A tryptophan on a β-strand of the target, a bacterial DUF3892 domain-containing protein, lay among nonpolar strand and helix side chains, forming a hydrophobic patch flanked by glutamates. A nanobody (VHH) directed at this site was varied in successive trials, each built on and compared with the best design so far, the incumbent. All structures and outcomes were computational predictions, with effects computed by scoring the interface, and none was measured experimentally.

Target sequence: MAVRIICINKSEGYHENPHEAVSYYGWENEMTKERGRTDRVTMVKFMKEGGSAYVTDRFEKKVYCQVKKSSRGTEFLQTTSDGRLTNNLLELLECR

Starting nanobody sequence: EVQLVESGGGLVQAGGSLRLSCVASGIIGGLNSMAWYRQPPGNERDWVATIIYSLESYADSVKGRFTVSRDNAKNTLYLQMNSLEPEDTATYYCWDLDRNIWGQGTLVTVSS

Folding the sequences together gives this model.
Amino acid sequence: MAVRIICINKSEGYHENPHEAVSYYGWENEMTKERGRTDRVTMVKFMKEGGSAYVTDRFEKKVYCQVKKSSRGTEFLQTTSDGRLTNNLLELLECR
Amino acid sequence: EVQLVESGGGLVQAGGSLRLSCVASGIIGGLNSMAWYRQPPGNERDWVATIIYSLESYADSVKGRFTVSRDNAKNTLYLQMNSLEPEDTATYYCWDLDRNIWGQGTLVTVSS
């Protein structure tokens, strides 16, 4: 079961790793189209439990997320494409 | 064969609380993607809440009053319903999204 990340919320202040600034991920259930918004810690847990998350690029291709860890030990989601890390999540609009 | 059995429905006064259970039997691999739906008398089934691993989502009409949860050790899905209103009167069904299996339903009646 996969969710599509459609928006994010960012916390204020300085973050050495910009992905640490993401406090919430807004998502849409791929199958049912139901929507939710979930904090970073719980979203990481979902991924570790076997959940799948992606964003769509401007060509409507799926770009899947992985759990990554910063040098400070903070876990977050980051997209990958062709085996390389990308920042597609950071380009999303703020969740309303 | 996998089966889902709801329980915990009954008659409750407005403002009251109930906890519904959905027990799964014959399950291999856990209850990862589950939902609650309800069917008010004379109406179609409406979505109530969904849980996918740790992700939860709720219909606007129940946000803040209802909580979905799961106990994988007991193969049981729960719906905690607080601050019940007469409009919550319905037969409540659990649904396993991955297996596409529905329970038989449990009736909740909220009196004013």

Numbering is sequential along each chain and follows no antibody scheme. In the starting complex, binder Leu55 in CDR2 rested against target Val3, Trp27, Thr38, Met43 and Phe46. Beside it, binder Tyr53 and Ser54 met the end of the target helix around Glu49. The binder's Trp47 and Thr50 hydrogen-bonded to target Glu34, and its CDR3 residue Leu97 lay against target Met1 and Met31.

Trial 1, p.Ser33Gly + p.Tyr53Phe, scored far below the starting design. Binder Tyr53 had covered target Phe46, Glu49, Gly50 and Gly51, while Ser33 in CDR1 only grazed target Met1. The variant could not be placed reliably on the target. Loss of the tyrosine hydroxyl or added flexibility from glycine might have been responsible, but the two were not separated.

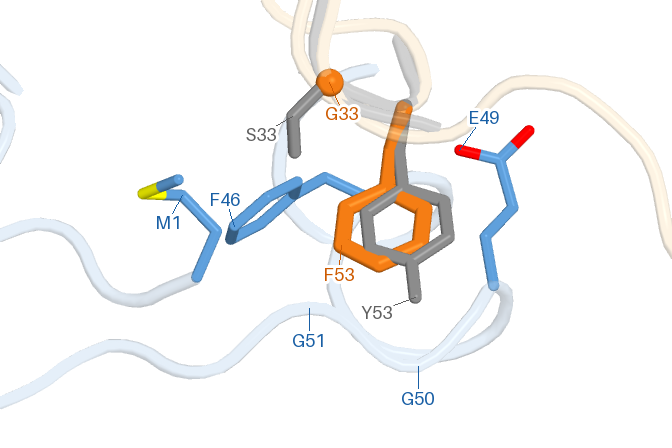
The p.Ser33Gly + p.Tyr53Phe variant is laid onto the earlier pose, with old side chains gray, new ones orange, and target Met1, Phe46, Glu49, Gly50 and Gly51 blue. In every panel, a dashed line is a polar contact in that particular model; only those that persist from model to model count as bonds in the text.

Trial 2, p.Ile52Phe + p.Tyr53Leu + p.Leu97Phe, was predicted to be strongly deleterious. Binder Ile52 and Leu97 had both leaned on target Met1, and Tyr53 on the helix end. No dependable binding geometry emerged. Although all the new side chains were hydrophobic, the added rings may have crowded Met1, and leucine lacks the flat face of tyrosine.

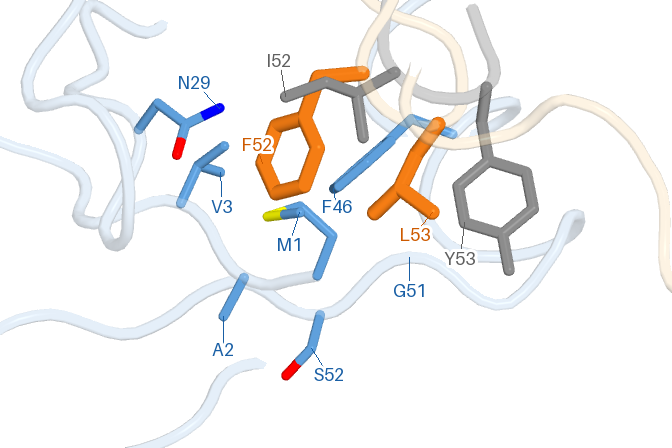
Substitutions p.Ile52Phe + p.Tyr53Leu are superimposed on the earlier pose near target Met1, Val3, Asn29 and Phe46.

In trial 3, p.Trp95Met was predicted to be neutral and was not kept. Trp95 in the binder's CDR3 had only brushed target Met31. Methionine made no persistent contact, and binder Leu97 also lost its packing against Met31, suggesting that these contacts counted for little in the starting design.

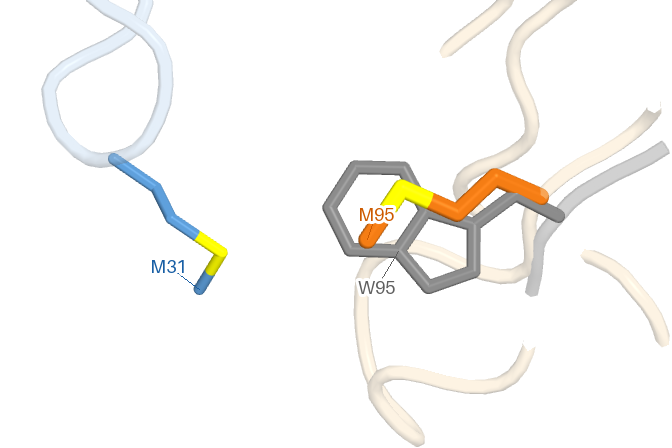
Substitution p.Trp95Met is shown beside target Met31.

Trial 4 combined p.Thr50Ile + p.Ser54Arg and was predicted to destabilize the complex greatly. Binder Thr50 had hydrogen-bonded to target Glu34, while Ser54 lay against target Lys45 and bonded to Glu49 through both backbone and side chain. The variant had no trustworthy pose. Isoleucine lacks a hydroxyl, and arginine, despite a charge complementary to glutamate, may have been too long for the space serine occupied.

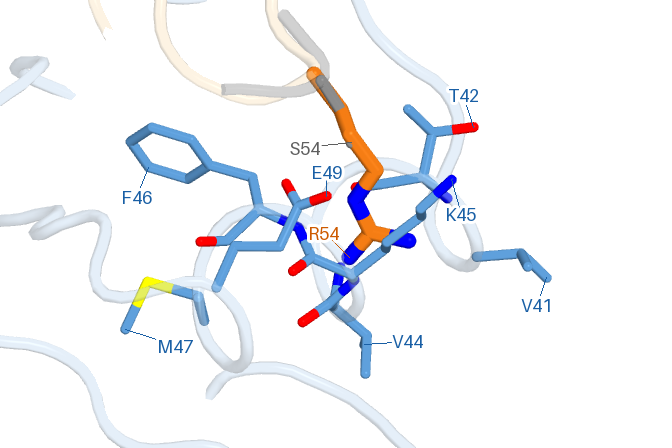
Substitution p.Ser54Arg is overlaid on the earlier pose beside target Thr42, Lys45, Phe46 and Glu49.

With p.Thr50Tyr + p.Leu55Val, trial 5 scored far below the incumbent, and its placement was uncertain. The shorter valine probably could not reach as far as binder Leu55 into the patch around target Trp27 and Phe46. Tyrosine also put a large ring where threonine had bonded to target Glu34, so either change could have caused the loss.

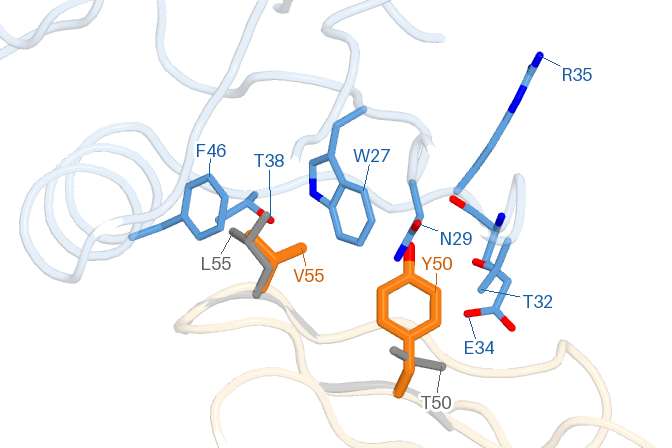
Substitutions p.Thr50Tyr + p.Leu55Val are mapped onto the earlier pose among target Trp27, Asn29, Glu34, Thr38 and Phe46.

Trial 6, p.Ser57Gly, was predicted to be strongly beneficial and became the incumbent. Ser57 in the binder's CDR2 had pressed against target Trp27, whereas glycine only skimmed Trp27, Arg35 and Gly36. Elsewhere, binder Ser33 gained packing with target Met1 and binder Trp95 with target Thr32, while the bond from Thr50 to target Glu34 disappeared. Removing the side chain may have relieved crowding at Trp27, or permitted a backbone shape that seated the loop better along the strand.

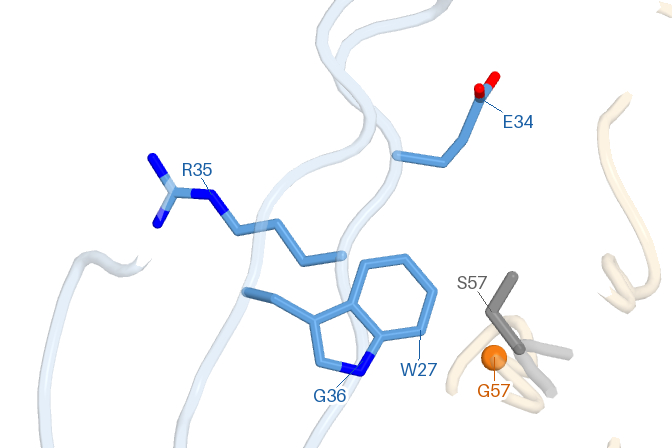
Substitution p.Ser57Gly is shown with target Trp27, Glu34, Arg35 and Gly36.

In trial 7, p.Ile28Thr + p.Leu97Gln scored above the incumbent, and both substitutions were carried forward. Binder Gln97 kept leucine's contacts with target Met1 and Met31 and added a hydrogen bond to Asn29. Binder Ile52 traded contact with target Phe46 for Trp27. Position 28 in CDR1 had no lasting contact in either form, so glutamine, with a nonpolar stem and a polar tip, was the likelier contributor, although this trial did not isolate it.

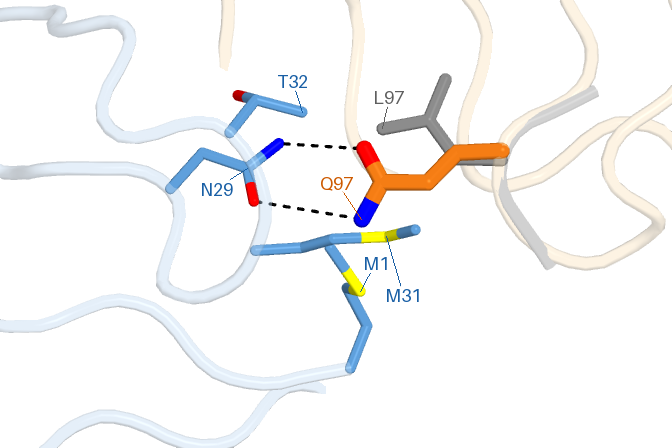
Substitution p.Leu97Gln appears among target Met1, Asn29, Met31 and Thr32.

Trial 8, p.Gly29Ser, scored about level with the incumbent, which was retained. Neither glycine nor serine at this CDR1 position engaged the target steadily, consistent with a position outside the interface.

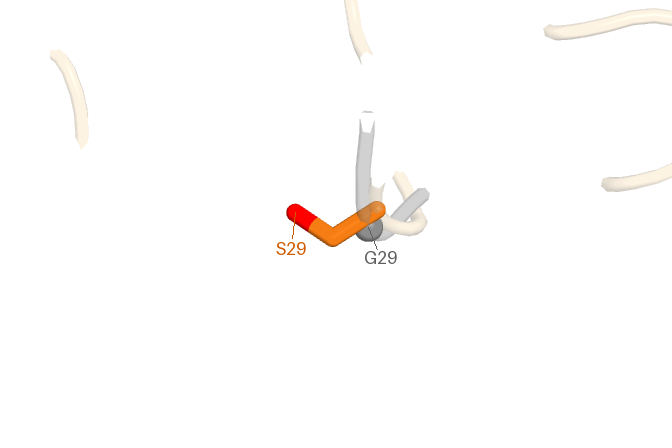
Substitution p.Gly29Ser is shown with no target residue near enough to draw.

The pair p.Ile52Thr + p.Ser54Gly in trial 9 was predicted to destabilize the complex severely. Binder Ile52 had packed against target Met1 and Trp27, and Ser54 had bonded to target Glu49. Modelling gave no credible arrangement for the variant, which had plausibly given up both useful nonpolar surface and a hydroxyl suited to the carboxylate.

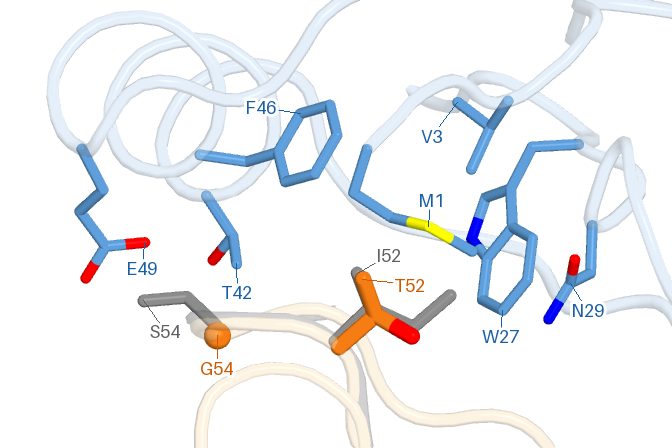
Substitutions p.Ile52Thr + p.Ser54Gly are laid onto the earlier pose near target Met1, Trp27, Phe46 and Glu49.

Trial 10, p.Gly57Tyr + p.Trp95Gln + p.Gln97Val, scored far below the incumbent. In the binder's CDR3, Trp95 had by then settled against target Met31 and Thr32, and Gln97 supplied a bond to target Asn29 that a valine side chain cannot form. Tyrosine also added bulk at binder position 57, beside target Trp27. Without a reliable pose, these possible costs could not be ranked.

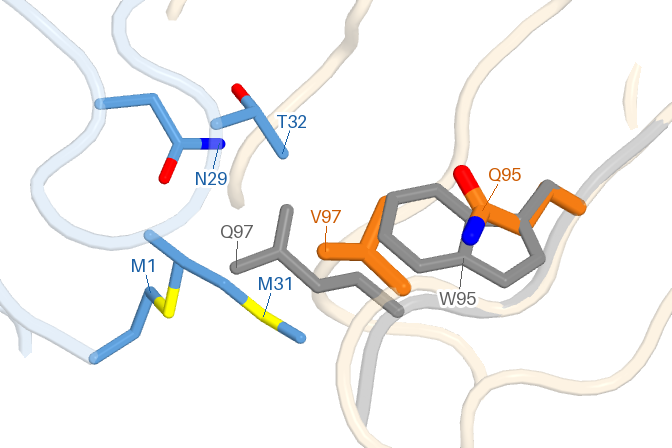
Substitutions p.Trp95Gln + p.Gln97Val are superimposed on the earlier pose with target Met1, Asn29, Met31 and Thr32.

In trial 11, p.Ile52Pro + p.Tyr53Gln + p.Tyr58His was predicted to be highly deleterious. Binder Ile52 had contacted target Met1 and Trp27, and Tyr53 the helix end, whereas Tyr58 hardly reached target Arg35. The variant's position was poorly defined. Proline may have distorted the CDR2 backbone, and glutamine offered no aromatic surface to target Phe46.

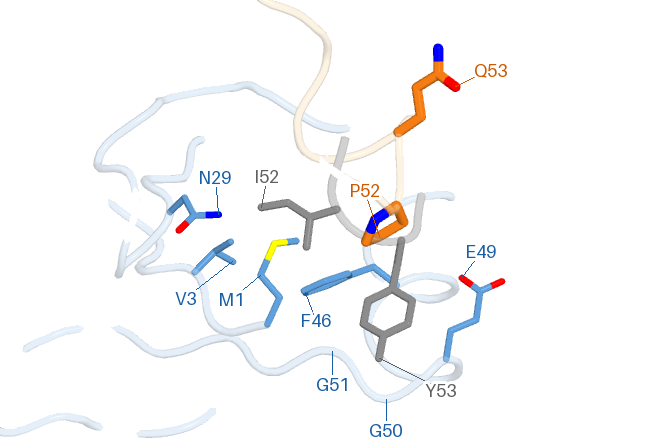
Substitutions p.Ile52Pro + p.Tyr53Gln are shown near target Met1, Val3, Asn29, Phe46 and Glu49.

Trial 12 introduced p.Ser54Thr + p.Gly57Ser + p.Asp98Lys and scored far below the incumbent. Binder Thr54 still touched target Lys45 but bonded to the backbone of Thr42 and Phe46 instead of to Glu49. Binder Ser57 again pressed on target Trp27, and Lys98 in CDR3 lost aspartate's faint contact with target Met1. Target Glu34 regained its bond from binder Thr50 but lost one from framework Tyr37, while binder Ile52 and Trp95 no longer packed against target Trp27 and Met31, respectively. Reversing trial 6 probably contributed, though the other substitutions may have added to the loss.

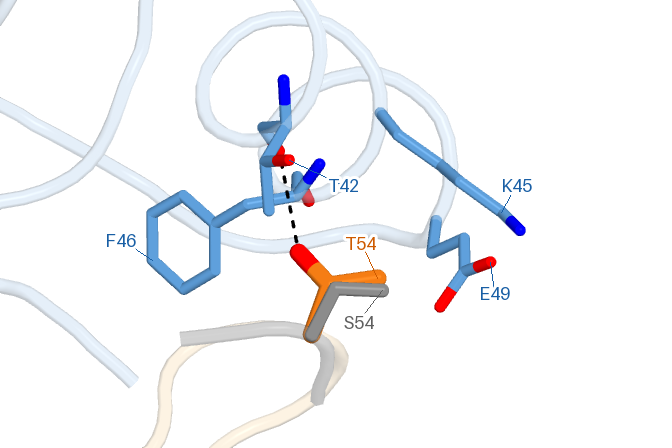
Substitution p.Ser54Thr is shown against target Thr42, Lys45, Phe46 and Glu49.

Trial 13, p.Gly30Asn + p.Asn32Asp + p.Ser33Thr, was predicted to stabilize the complex, and all three CDR1 substitutions entered the incumbent. Binder positions 30 and 32 had no steady contact before or after, and Thr33 grazed target Met1 much as serine had. The contacts did not explain the gain.

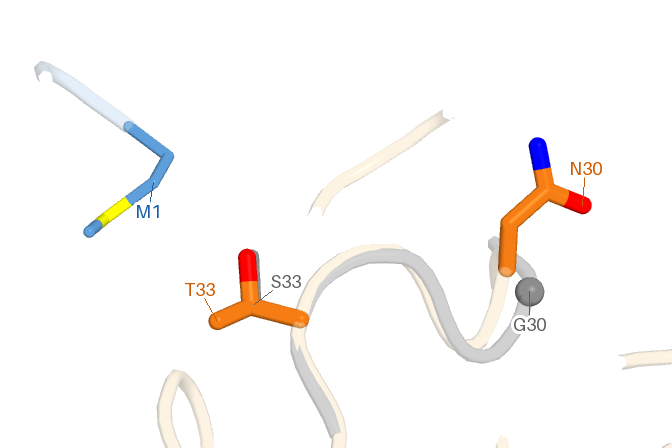
Substitutions p.Gly30Asn + p.Ser33Thr appear with target Met1.

In trial 14, p.Thr50Leu + p.Leu55Pro + p.Gly57Asn was predicted to be strongly deleterious and yielded no convincing complex. Proline removed the binder leucine that filled the hydrophobic patch and would also constrain the loop. The other changes enlarged residues that had lightly touched the target, Thr50 near target Asn29 and Glu34, and Gly57 near target Trp27, so crowding was also possible.

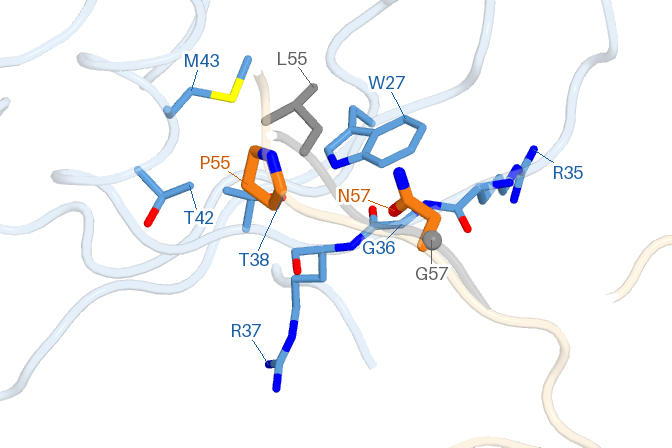
Substitutions p.Leu55Pro + p.Gly57Asn are overlaid on the earlier pose near target Trp27, Gly36, Thr38 and Met43.

Trial 15, p.Glu56Met + p.Gly57Asn, scored far below the incumbent and could not be positioned with confidence. Binder Glu56 had skirted target Trp27, Gly36, Arg37 and Thr38, and methionine may have forfeited an attraction to the arginine. Asparagine again placed a side chain where binder Gly57 ran close to the strand, but neither change was tested alone.

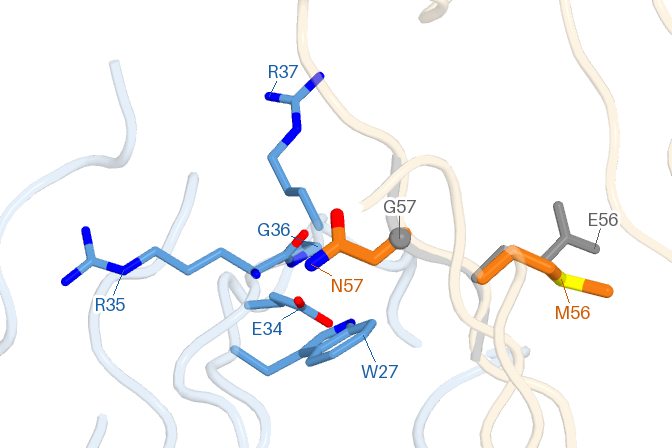
Substitutions p.Glu56Met + p.Gly57Asn are mapped onto the earlier pose beside target Trp27, Arg35, Gly36 and Arg37.

The reversion p.Gln97Leu in trial 16 was predicted to destabilize the complex greatly. Leucine kept the contact with target Met31 but lost the hydrogen bond to Asn29, and renewed packing of binder Ile52 against target Phe46 did not compensate. This single change isolated the value of Gln97 in the incumbent and supported the inference that its amide underlay the gain in trial 7.

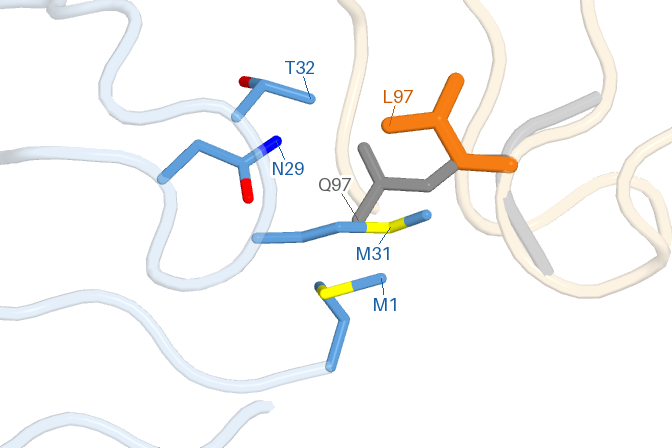
Substitution p.Gln97Leu is shown among target Met1, Asn29, Met31 and Thr32.

With p.Tyr53Arg + p.Glu56Ile + p.Gln97Leu, trial 17 scored far below the incumbent. Binder Arg53 lay along target Phe46, Glu49 and Gly50 and bonded to the Glu49 backbone, but lost Gly51. Binder Ile56 kept only light contact with target Trp27 and Gly36, and Leu97 met target Met1 and Met31 without bonding to Asn29. Because the reversion alone had caused a large loss, the effects of the CDR2 changes remained unresolved.

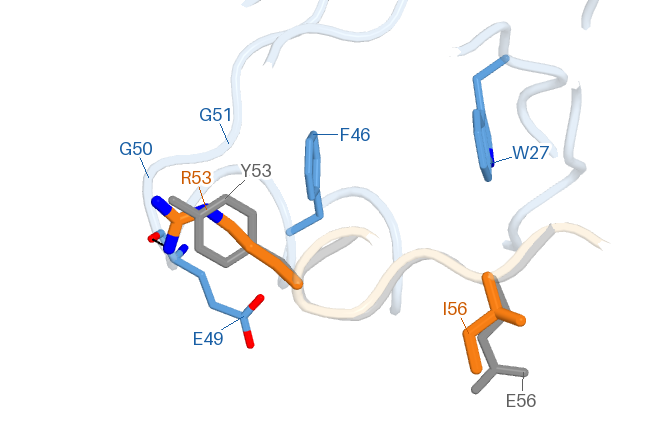
Substitutions p.Tyr53Arg + p.Glu56Ile appear with target Trp27, Phe46, Glu49, Gly50 and Gly51.

Trial 18, p.Thr50Tyr, was predicted to be severely deleterious. Binder Thr50 had only just reached target Asn29 and Glu34, yet with tyrosine no reliable pose was found, suggesting too little room for a ring. The same substitution might therefore have accounted for trial 5, leaving the cost of valine at binder position 55 unknown.

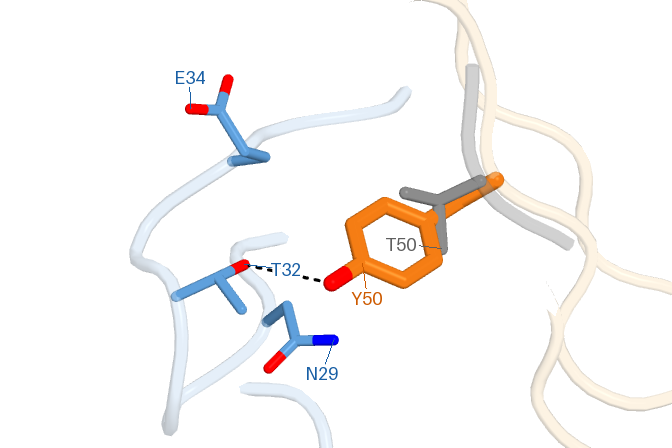
Substitution p.Thr50Tyr is shown near target Asn29, Thr32 and Glu34.

The best design overall was that of trial 13, carrying p.Ile28Thr + p.Gly30Asn + p.Asn32Asp + p.Ser33Thr + p.Ser57Gly + p.Leu97Gln. It scored far above the starting design, and its interface was modelled with confidence.

Final nanobody sequence: EVQLVESGGGLVQAGGSLRLSCVASGITGNLDTMAWYRQPPGNERDWVATIIYSLEGYADSVKGRFTVSRDNAKNTLYLQMNSLEPEDTATYYCWDQDRNIWGQGTLVTVSS

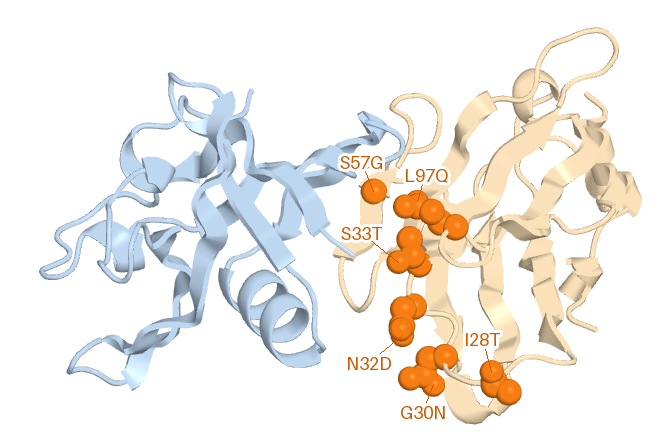
The whole final complex is shown with the target pale blue, the binder pale orange, and side chains that differ from the start as orange spheres.

Taken together, the predictions favored a binder with a hydrophobic CDR2 center bordered by hydrogen bonds. Binder Leu55 filled the patch around target Trp27 and Phe46, Ile52 lay against target Met1, Trp27 and Asn29, aromatic Tyr53 covered the helix end, and small, polar Ser54 bonded to target Glu49. Every variant altering these residues scored far lower, although each carried other substitutions too. On the other flank, framework Tyr37 and Trp47 bonded to target Glu34, and Trp95 in CDR3 rested on target Met31 and Thr32.

The clearest predicted preferences, each isolated by a single substitution, were glycine over serine at binder position 57 beside target Trp27, glutamine over leucine at position 97 facing target Asn29, and threonine over tyrosine at position 50. The predictions thus argued for keeping binder residues 52 to 55 intact, and against bulk at position 50, a side chain at 57, or a purely nonpolar residue at 97.